Side-chain choices for a minibinder against a ChaB family protein

How does a binder grip a mostly helical surface where alanine, valine and methionine lie beside amides and charged groups? Nonpolar side chains need close cover, while polar ones need partners to replace the water they lose. That is the problem posed by our target, a ChaB family protein from Cyanobacteriota.

Target sequence: MPYQNLDELPQDVKEKMPQGAQQAFVAAFNAAESDGMSKDAATQVAWNSVKQEYNQDKDGTWYHREDRKSESSPLGNVGSSGT

The binder has 94 residues and meets this surface with strands and loops.

Starting sequence: VEIHRAREPRFVGPNRAYYFYARVRGRRIFFNVNIFPGEGGESRAVVLAYPADRRGRRLSPFPFASFRFDAEADPDREEEQARRIARRAARRLQ

Computed backbone of the complex, before any changes:
Amino acid sequence: MPYQNLDELPQDVKEKMPQGAQQAFVAAFNAAESDGMSKDAATQVAWNSVKQEYNQDKDGTWYHREDRKSESSPLGNVGSSGT
Amino acid sequence: VEIHRAREPRFVGPNRAYYFYARVRGRRIFFNVNIFPGEGGESRAVVLAYPADRRGRRLSPFPFASFRFDAEADPDREEEQARRIARRAARRLQ
């Protein structure tokens, strides 16, 4: 039965991950494990899912790349009112 | 189905992730294609499919589908292989 697998991460690492990054990790881990991947392989898939949209700062804090992306499109800069 | 590169690859240990997006009957889909070594010289691939925005970015941290494929360990052509795997996943989503 899938459930949160973040217990395997160091507490200080988890404290530096925004909720969106934590959700990406768990969702990818659960999907990979459901496909029959080992726990180690599913963990690697989960980290790659996080790294796909998040970078880690020099002090270890994770941030969403879109928040600091200079190439933001007009859709990205329009905020919530996309049409 | 046209497959476009979405992000630069990311590697964690032996897992090598490639990112693509495609439009499948007008729906935008983001693919996270993970290739990793298996036993006996074989490689495996797991594809996670997500909704994508107009720029081909992942809209949600929750994949709506996943697929498993066989893969070859070929570093020189690995991205090309990952692209073909994404295309196979896209065809299953039609």
């Amino acid at each position: 039965m899938p459930y949160q697998n973040l217990d395997e991460l160091p507490q200080d690492v988890k404290e530096k991950m925004p909720q969106g990054a934590q959700q990406a990790f768990v969702a990818a881990f659960n999907a990979a494990e459901s496909d029959g991947m080992s726990k180690d392989a599913a963990t690697q898939v989960a980290w790659n899912s996080v790294k796909q949209e998040y970078n880690q700062d020099k002090d270890g804090t994770w941030y969403h790349r879109e928040d600091r992306k200079s190439e933001s499109s007009p859709l990205g800069n329009v905020g919530s009112s996309g049409t | 189905v046209e497959i476009h590169r979405a992000r630069e690859p990311r590697f964690v240990g032996p897992n090598r992730a490639y990112y693509f997006y495609a439009r499948v009957r007008g729906r935008r889909i983001f693919f996270n294609v993970n290739i990793f070594p298996g036993e006996g010289g074989e490689s495996r691939a797991v594809v996670l499919a997500y909704p994508a925005d107009r720029r081909g970015r992942r809209l949600s941290p929750f994949p709506f589908a996943s697929f498993r494929f066989d893969a070859e360990a070929d570093p020189d052509r690995e991205e090309e292989q990952a692209r073909r795997i994404a295309r196979r996943a896209a065809r299953r989503l039609q």

Every structure and binding effect here is inferred by computation rather than measured. Each trial makes one or two swaps in the parent sequence, meaning the best design so far, and is judged against it. Target residues are labelled as such, and all others belong to the binder.

Trial 1. Does the V46F variant weaken or strengthen association with the target? Result: It is predicted to strengthen it. On strand 4, V46 reaches only target M37. Phenylalanine keeps that contact and spreads across target A31, A32, D35 and V45. The broad ring probably covers a largely nonpolar patch that valine is too short to fill. Nearby, R68 gains a salt bridge to target D35. V46F enters the parent sequence.

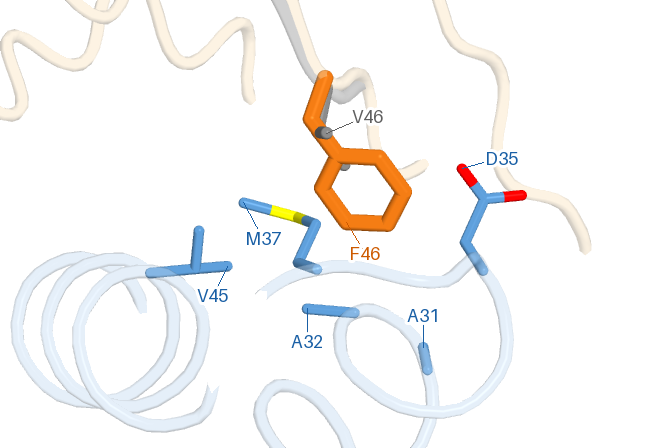
V46F beside target A31, A32, D35, M37 and V45, with the old side chain gray, the new one orange and target residues blue. These views use one predicted model apiece and draw its polar contacts as dashes; the text counts only contacts that most of the models share.

Trial 2. Would F62I disrupt binding? Result: No, predicted binding looks undisturbed. Loop residue F62 rests against target Q23 and A27, whereas isoleucine only grazes the alanine. Losing this packing without a penalty suggests that the ring contributes little here. The parent keeps F62.

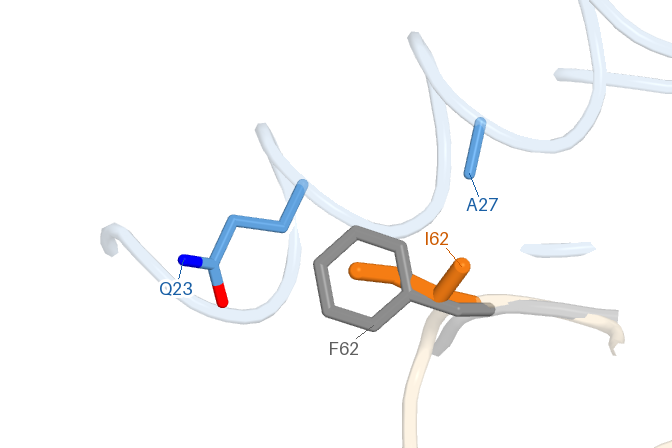
F62I with target Q23 and A27.

Trial 3. Would R7K+R10N be a step backward? Result: No, the prediction is more like standing still. In its loop, K7 leans on target Q52 but remains near the like charge of target R65. On strand 1, N10 removes a positive charge from that neighborhood while preserving arginine's packing on target K51 and the hydrogen bond to its backbone. Those contacts evidently do not require a long side chain. Neither swap is kept.

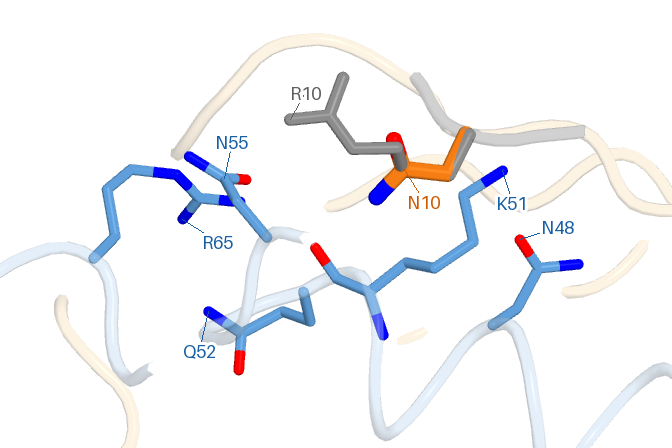
R10N with target N48, K51, Q52, N55 and R65.

Trial 4. Does Y50M weaken or strengthen the association? Result: It does neither in the model. Y50, on strand 4, hydrogen-bonds to target S49, while methionine finds no lasting contact. The bond may be worth little more than the bonds to water it replaces. Y50 stays.

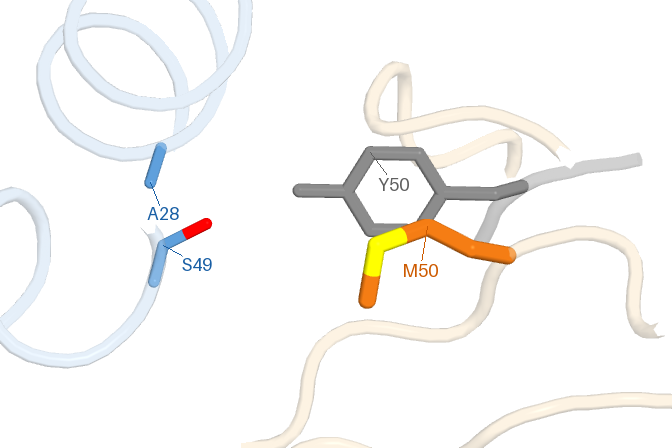
Y50M with target A28 and S49.

Trial 5. Would N32R+P61V disrupt binding? Result: Yes, predicted binding is weaker. On strand 3, N32 only brushes target S49. Arginine hydrogen-bonds to target S49 and Q52 and forms a salt bridge with target E53, but the binder now sits differently: loop position 61 leaves target Q23 and A24 for target H64. The new bonds apparently fail to make up for the rearrangement, which either swap could cause. Both are dropped.

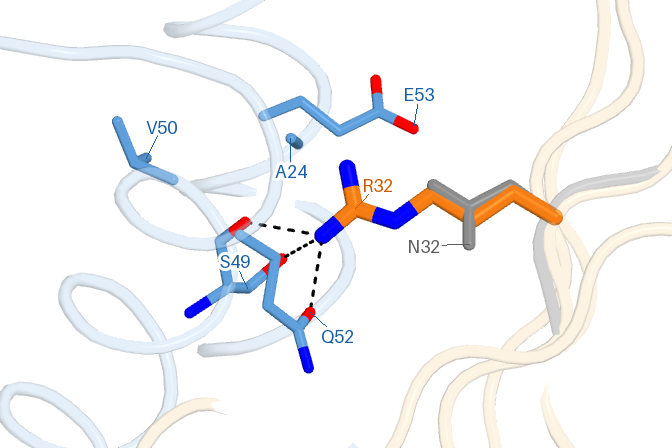
N32R with target A24, S49, V50, Q52 and E53, the parent overlaid on the variant's pose.

Trial 6. Would F46Y+Q81H set this binder back? Result: No, it is predicted to hold its ground. Tyrosine covers much the same patch as phenylalanine and adds hydrogen bonds to target D35 and the backbone of target A31 and A32. The cost of stripping water from its hydroxyl may cancel that gain. Position 81, in helix 1, has no stable target contact with either residue. The parent is unchanged.

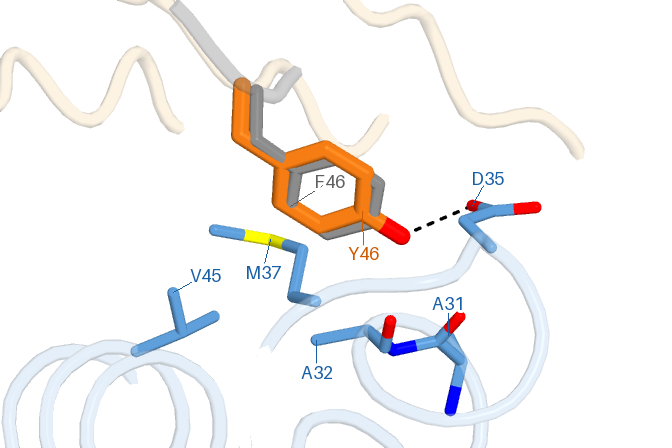
F46Y with target A31, A32, D35, M37 and V45.

Trial 7. Does N32V weaken or strengthen the association? Result: It is predicted to weaken it greatly. N32 makes only glancing contact with target S49, yet with valine the binder cannot be placed reliably. So slight a contact does not explain so large a loss, though a branched, nonpolar group may suit these polar surroundings poorly. N32 stays.

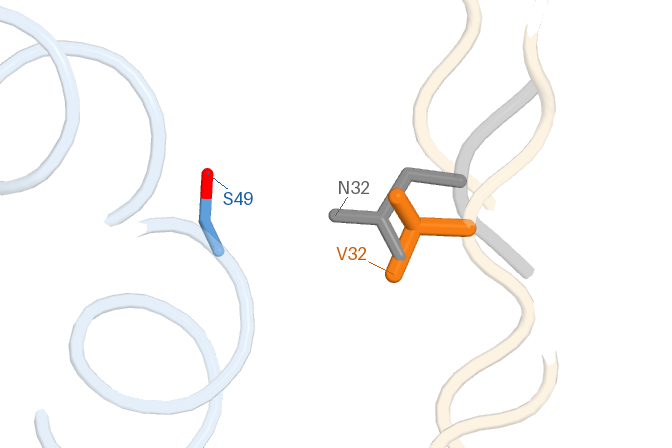
N32V with target S49.

Trial 8. Would R7S+L48R disrupt binding? Result: Yes, modelled binding is severely disrupted. On strand 4, L48 lies against target A28. Arginine instead hydrogen-bonds to target S49 in a different binding arrangement, and S7 loses the contact R7 had with target R65. A charge at a nonpolar contact is a plausible cause, although neither swap is tested alone. Both are discarded.

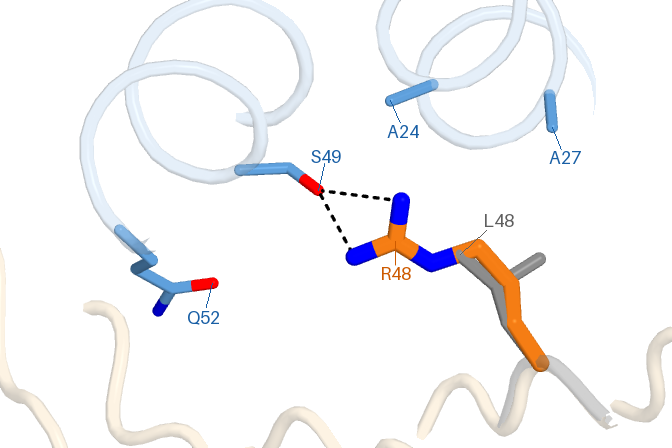
L48R with target A24, A27, S49 and Q52, the parent overlaid on the variant's pose.

Trial 9. Would F46W be a step backward? Result: Yes, predicted binding worsens. Tryptophan touches the same target residues as phenylalanine and adds a hydrogen bond to target D35, so the contacts do not account for the decline. Perhaps the larger double ring fits the patch less comfortably. F46 remains.

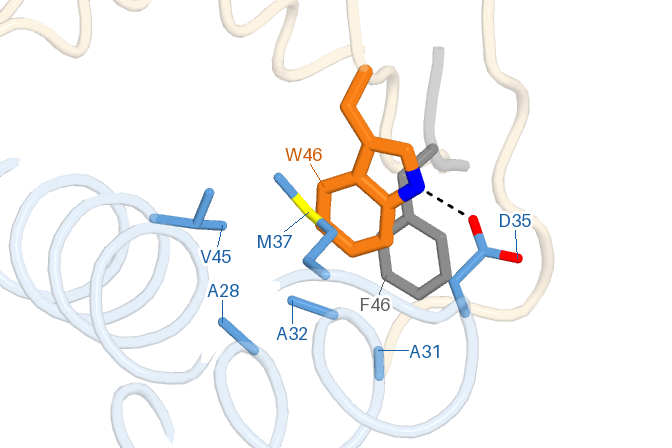
F46W with target A28, A31, A32, D35, M37 and V45.

Trial 10. Does P14Q+R68N loosen or tighten the association? Result: Neither, by the prediction. Loop residue P14 rests on target Q44, while Q14 makes a backbone hydrogen bond to it, as does neighboring N15. On strand 5, N68 still hydrogen-bonds to target D35 but gives up arginine's packing and salt bridge. These changes may offset each other, or each may be small. The parent stands.

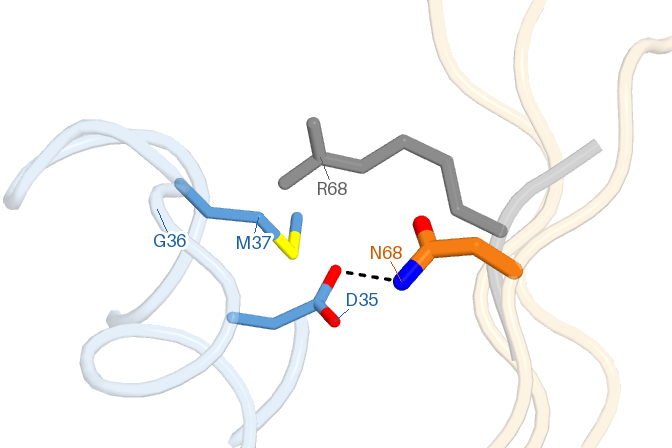
R68N with target D35, G36 and M37.

Trial 11. Would R57K disrupt binding? Result: No, computed binding looks unchanged. At this loop position, lysine reproduces arginine's packing and salt bridge with target E66, suggesting that either long, positive side chain serves. The parent retains R57.

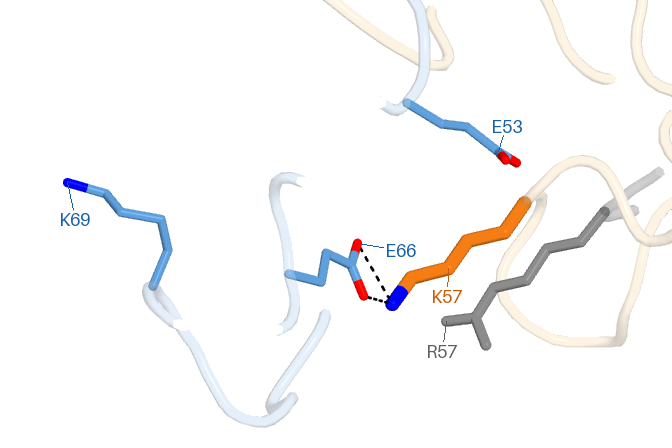
R57K with target E53, E66 and K69.

Trial 12. Would F46R+R58N be a step backward? Result: Yes, binding is expected to worsen. R46 forms a salt bridge with target D35 but abandons target A31, A32 and V45. In the loop, N58 touches target E53 and loses arginine's hydrogen bonds to target S49, which N32 now engages. Uncovering the nonpolar patch is a likely cost, given trial 1, though R58N may contribute. Neither swap is kept.

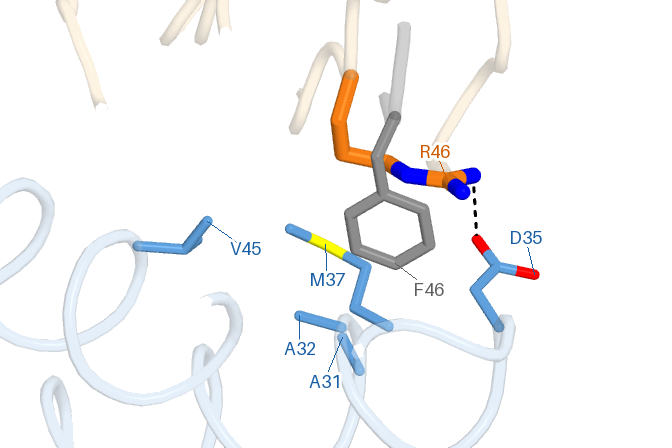
F46R with target A31, A32, D35, M37 and V45.

Trial 13. Does R58K weaken or strengthen the association? Result: It is predicted to do neither. Lysine trades hydrogen bonds with target S49 for one with target Q52 and a salt bridge to target E53. N32 again picks up target S49, so this polar network seems able to change partners at little cost. The parent is unchanged.

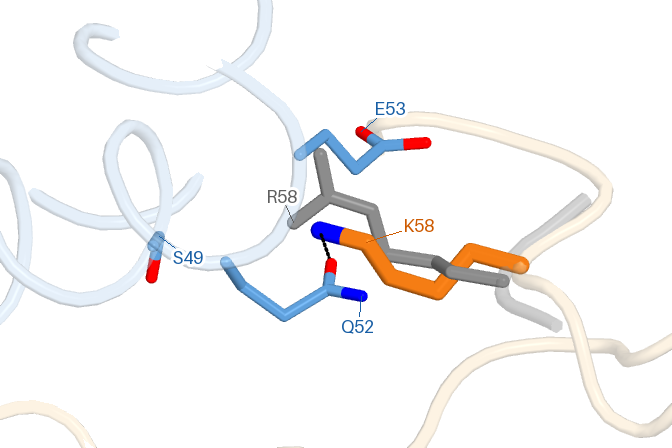
R58K with target S49, Q52 and E53, the parent overlaid on the variant's pose.

Trial 14. Would R10K+R68E disrupt binding? Result: Yes, predicted binding falls sharply. The binder shifts, position 10 loses its hold on target K51, and position 68 parts from target D35. Glutamate puts a negative charge where arginine paired with that aspartate. Since neutral N68 is tolerated in trial 10, repulsion is a reasonable suspect, but R10K cannot be cleared. Both are dropped.

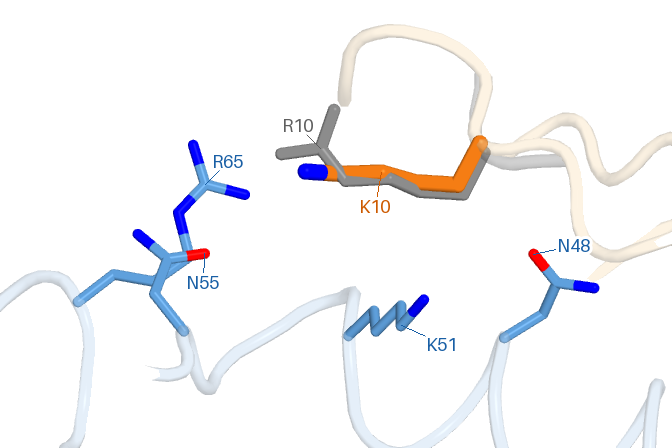
R10K with target N48, K51, N55 and R65, the parent overlaid on the variant's pose.

Trial 15. Would P37R+S66T cost this binder ground? Result: No, the model has it standing still. Position 37 on strand 3 makes no persistent target contact before or after. On strand 5, threonine just reaches target A31, where the parent's serine has no steady partner. Both positions appear peripheral, and neither swap is adopted.

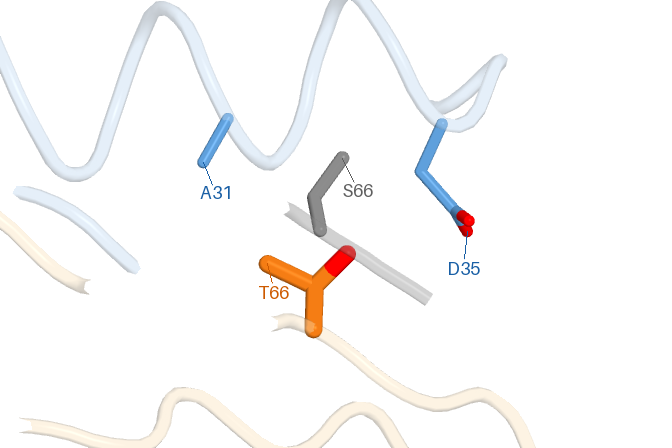
S66T with target A31 and D35.

Trial 16. Does P14D+Y50L weaken or strengthen the association? Result: Neither, as computed. Like glutamine earlier, D14 replaces proline's packing with a backbone hydrogen bond to target Q44. Like methionine, L50 loses the bond to target S49. Both positions seem tolerant of varied chemistry. The parent stands.

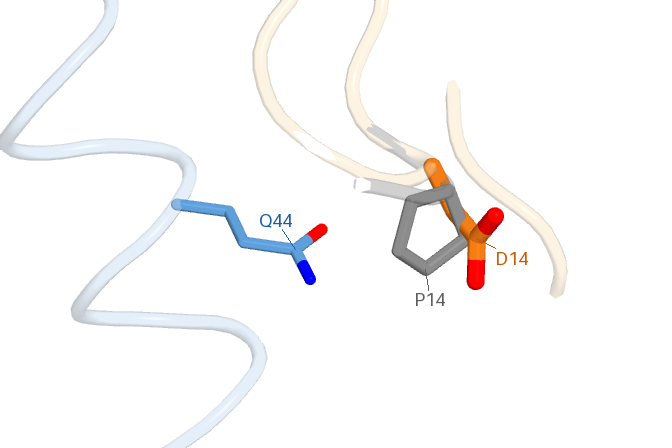
P14D with target Q44.

Trial 17. Would R10S+F36Y disrupt binding? Result: No, it enhances predicted binding. S10 hydrogen-bonds to target N48 through both backbone and side chain, still touches target K51, and removes a positive charge near target R65. On strand 3, Y36 rests on target M37 as phenylalanine did. Removing the charge brings no net gain in trial 3, so serine's new bonds may matter more, although tyrosine's share cannot be separated. Both swaps join the parent sequence.

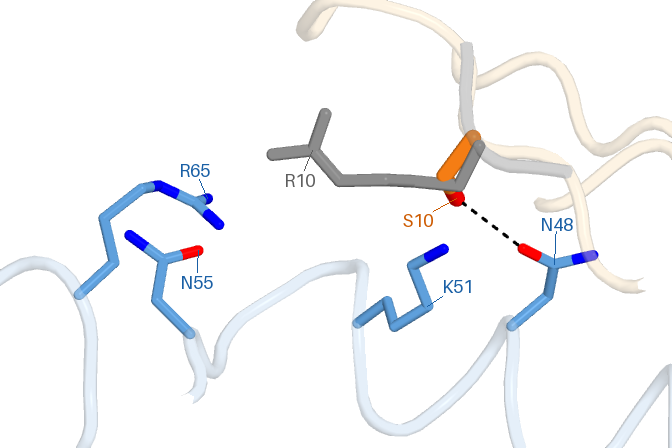
R10S with target N48, K51, N55 and R65.

Trial 18. Would P14V+R58P be a step backward? Result: No, a predicted step forward. In the current parent, R58 hydrogen-bonds to target S49 and Q52 and forms a salt bridge with target E53. Proline keeps only packing against that glutamate, and N32 takes over the hydrogen bonding. V14 and N15 gain backbone bonds to target Q44, but these also appear without net benefit in trials 10 and 16. Proline may steady its loop and make room for N32, though neither swap is isolated. Both are carried forward.

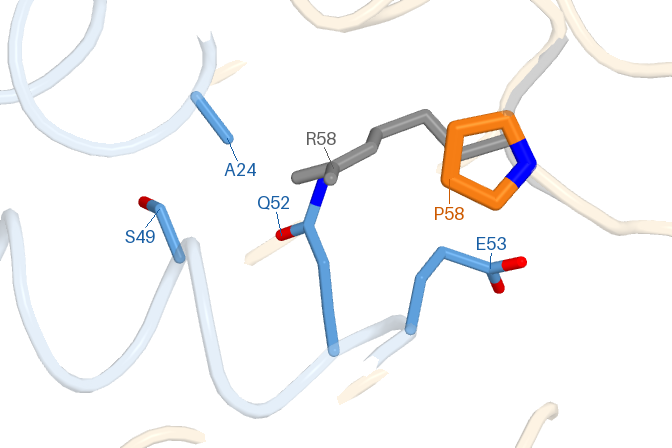
R58P with target A24, S49, Q52 and E53.

Trial 19. Does D76A weaken or strengthen the association? Result: It does neither in the prediction. Neither aspartate nor alanine holds a target contact from this loop, so the charge appears unimportant to the interface. D76 stays.

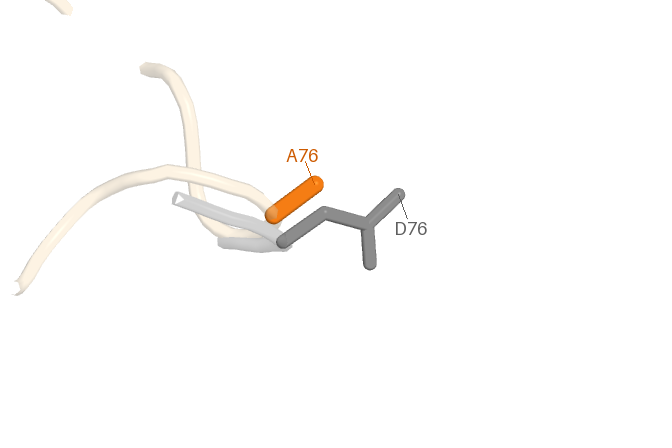
D76A, with no target residue near enough to draw.

The best design overall is that of trial 18, carrying R10S+P14V+F36Y+V46F+R58P. It is predicted to bind far better than the starting sequence, and its interface is modelled with confidence.

Final sequence: VEIHRAREPSFVGVNRAYYFYARVRGRRIFFNVNIYPGEGGESRAFVLAYPADRRGRPLSPFPFASFRFDAEADPDREEEQARRIARRAARRLQ

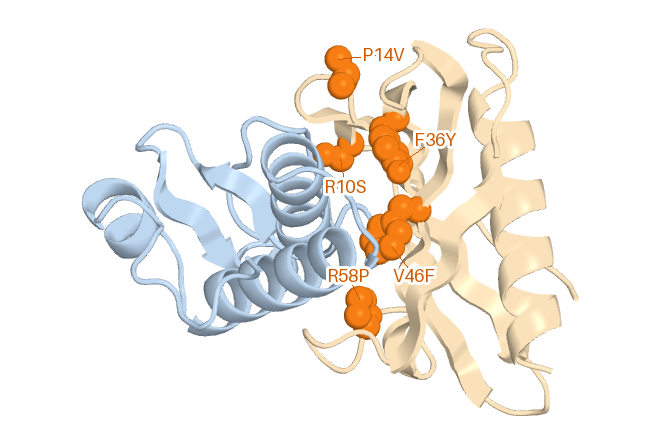
The final complex, with the target pale blue, the binder pale orange and side chains that differ from the start as orange spheres.

What, then, does this target want? Most clearly, the predictions favor a single aromatic ring at position 46, phenylalanine or tyrosine, over the patch around target A31, A32, M37 and V45. L48 and Y36 extend that cover at target A28 and M37. Along the polar stretch they favor compact hydrogen-bonding groups: S10 at target N48, the backbone of positions 14 and 15 at target Q44, and N32 at target S49 and Q52, with P58 against target E53. The gains from S10 with Y36, and V14 with P58, are supported only as pairs.

Among charged contacts, the predictions accept arginine or lysine at 57 facing target E66, and arginine or asparagine at 68 facing target D35. Positions 50 and 62 tolerate the nonpolar replacements tried. The predictions argue against valine or tryptophan at 46 and valine at 32. With less certainty, because the swaps come in pairs, they also disfavor arginine at 32, 46 or 48 and a negative charge at 68.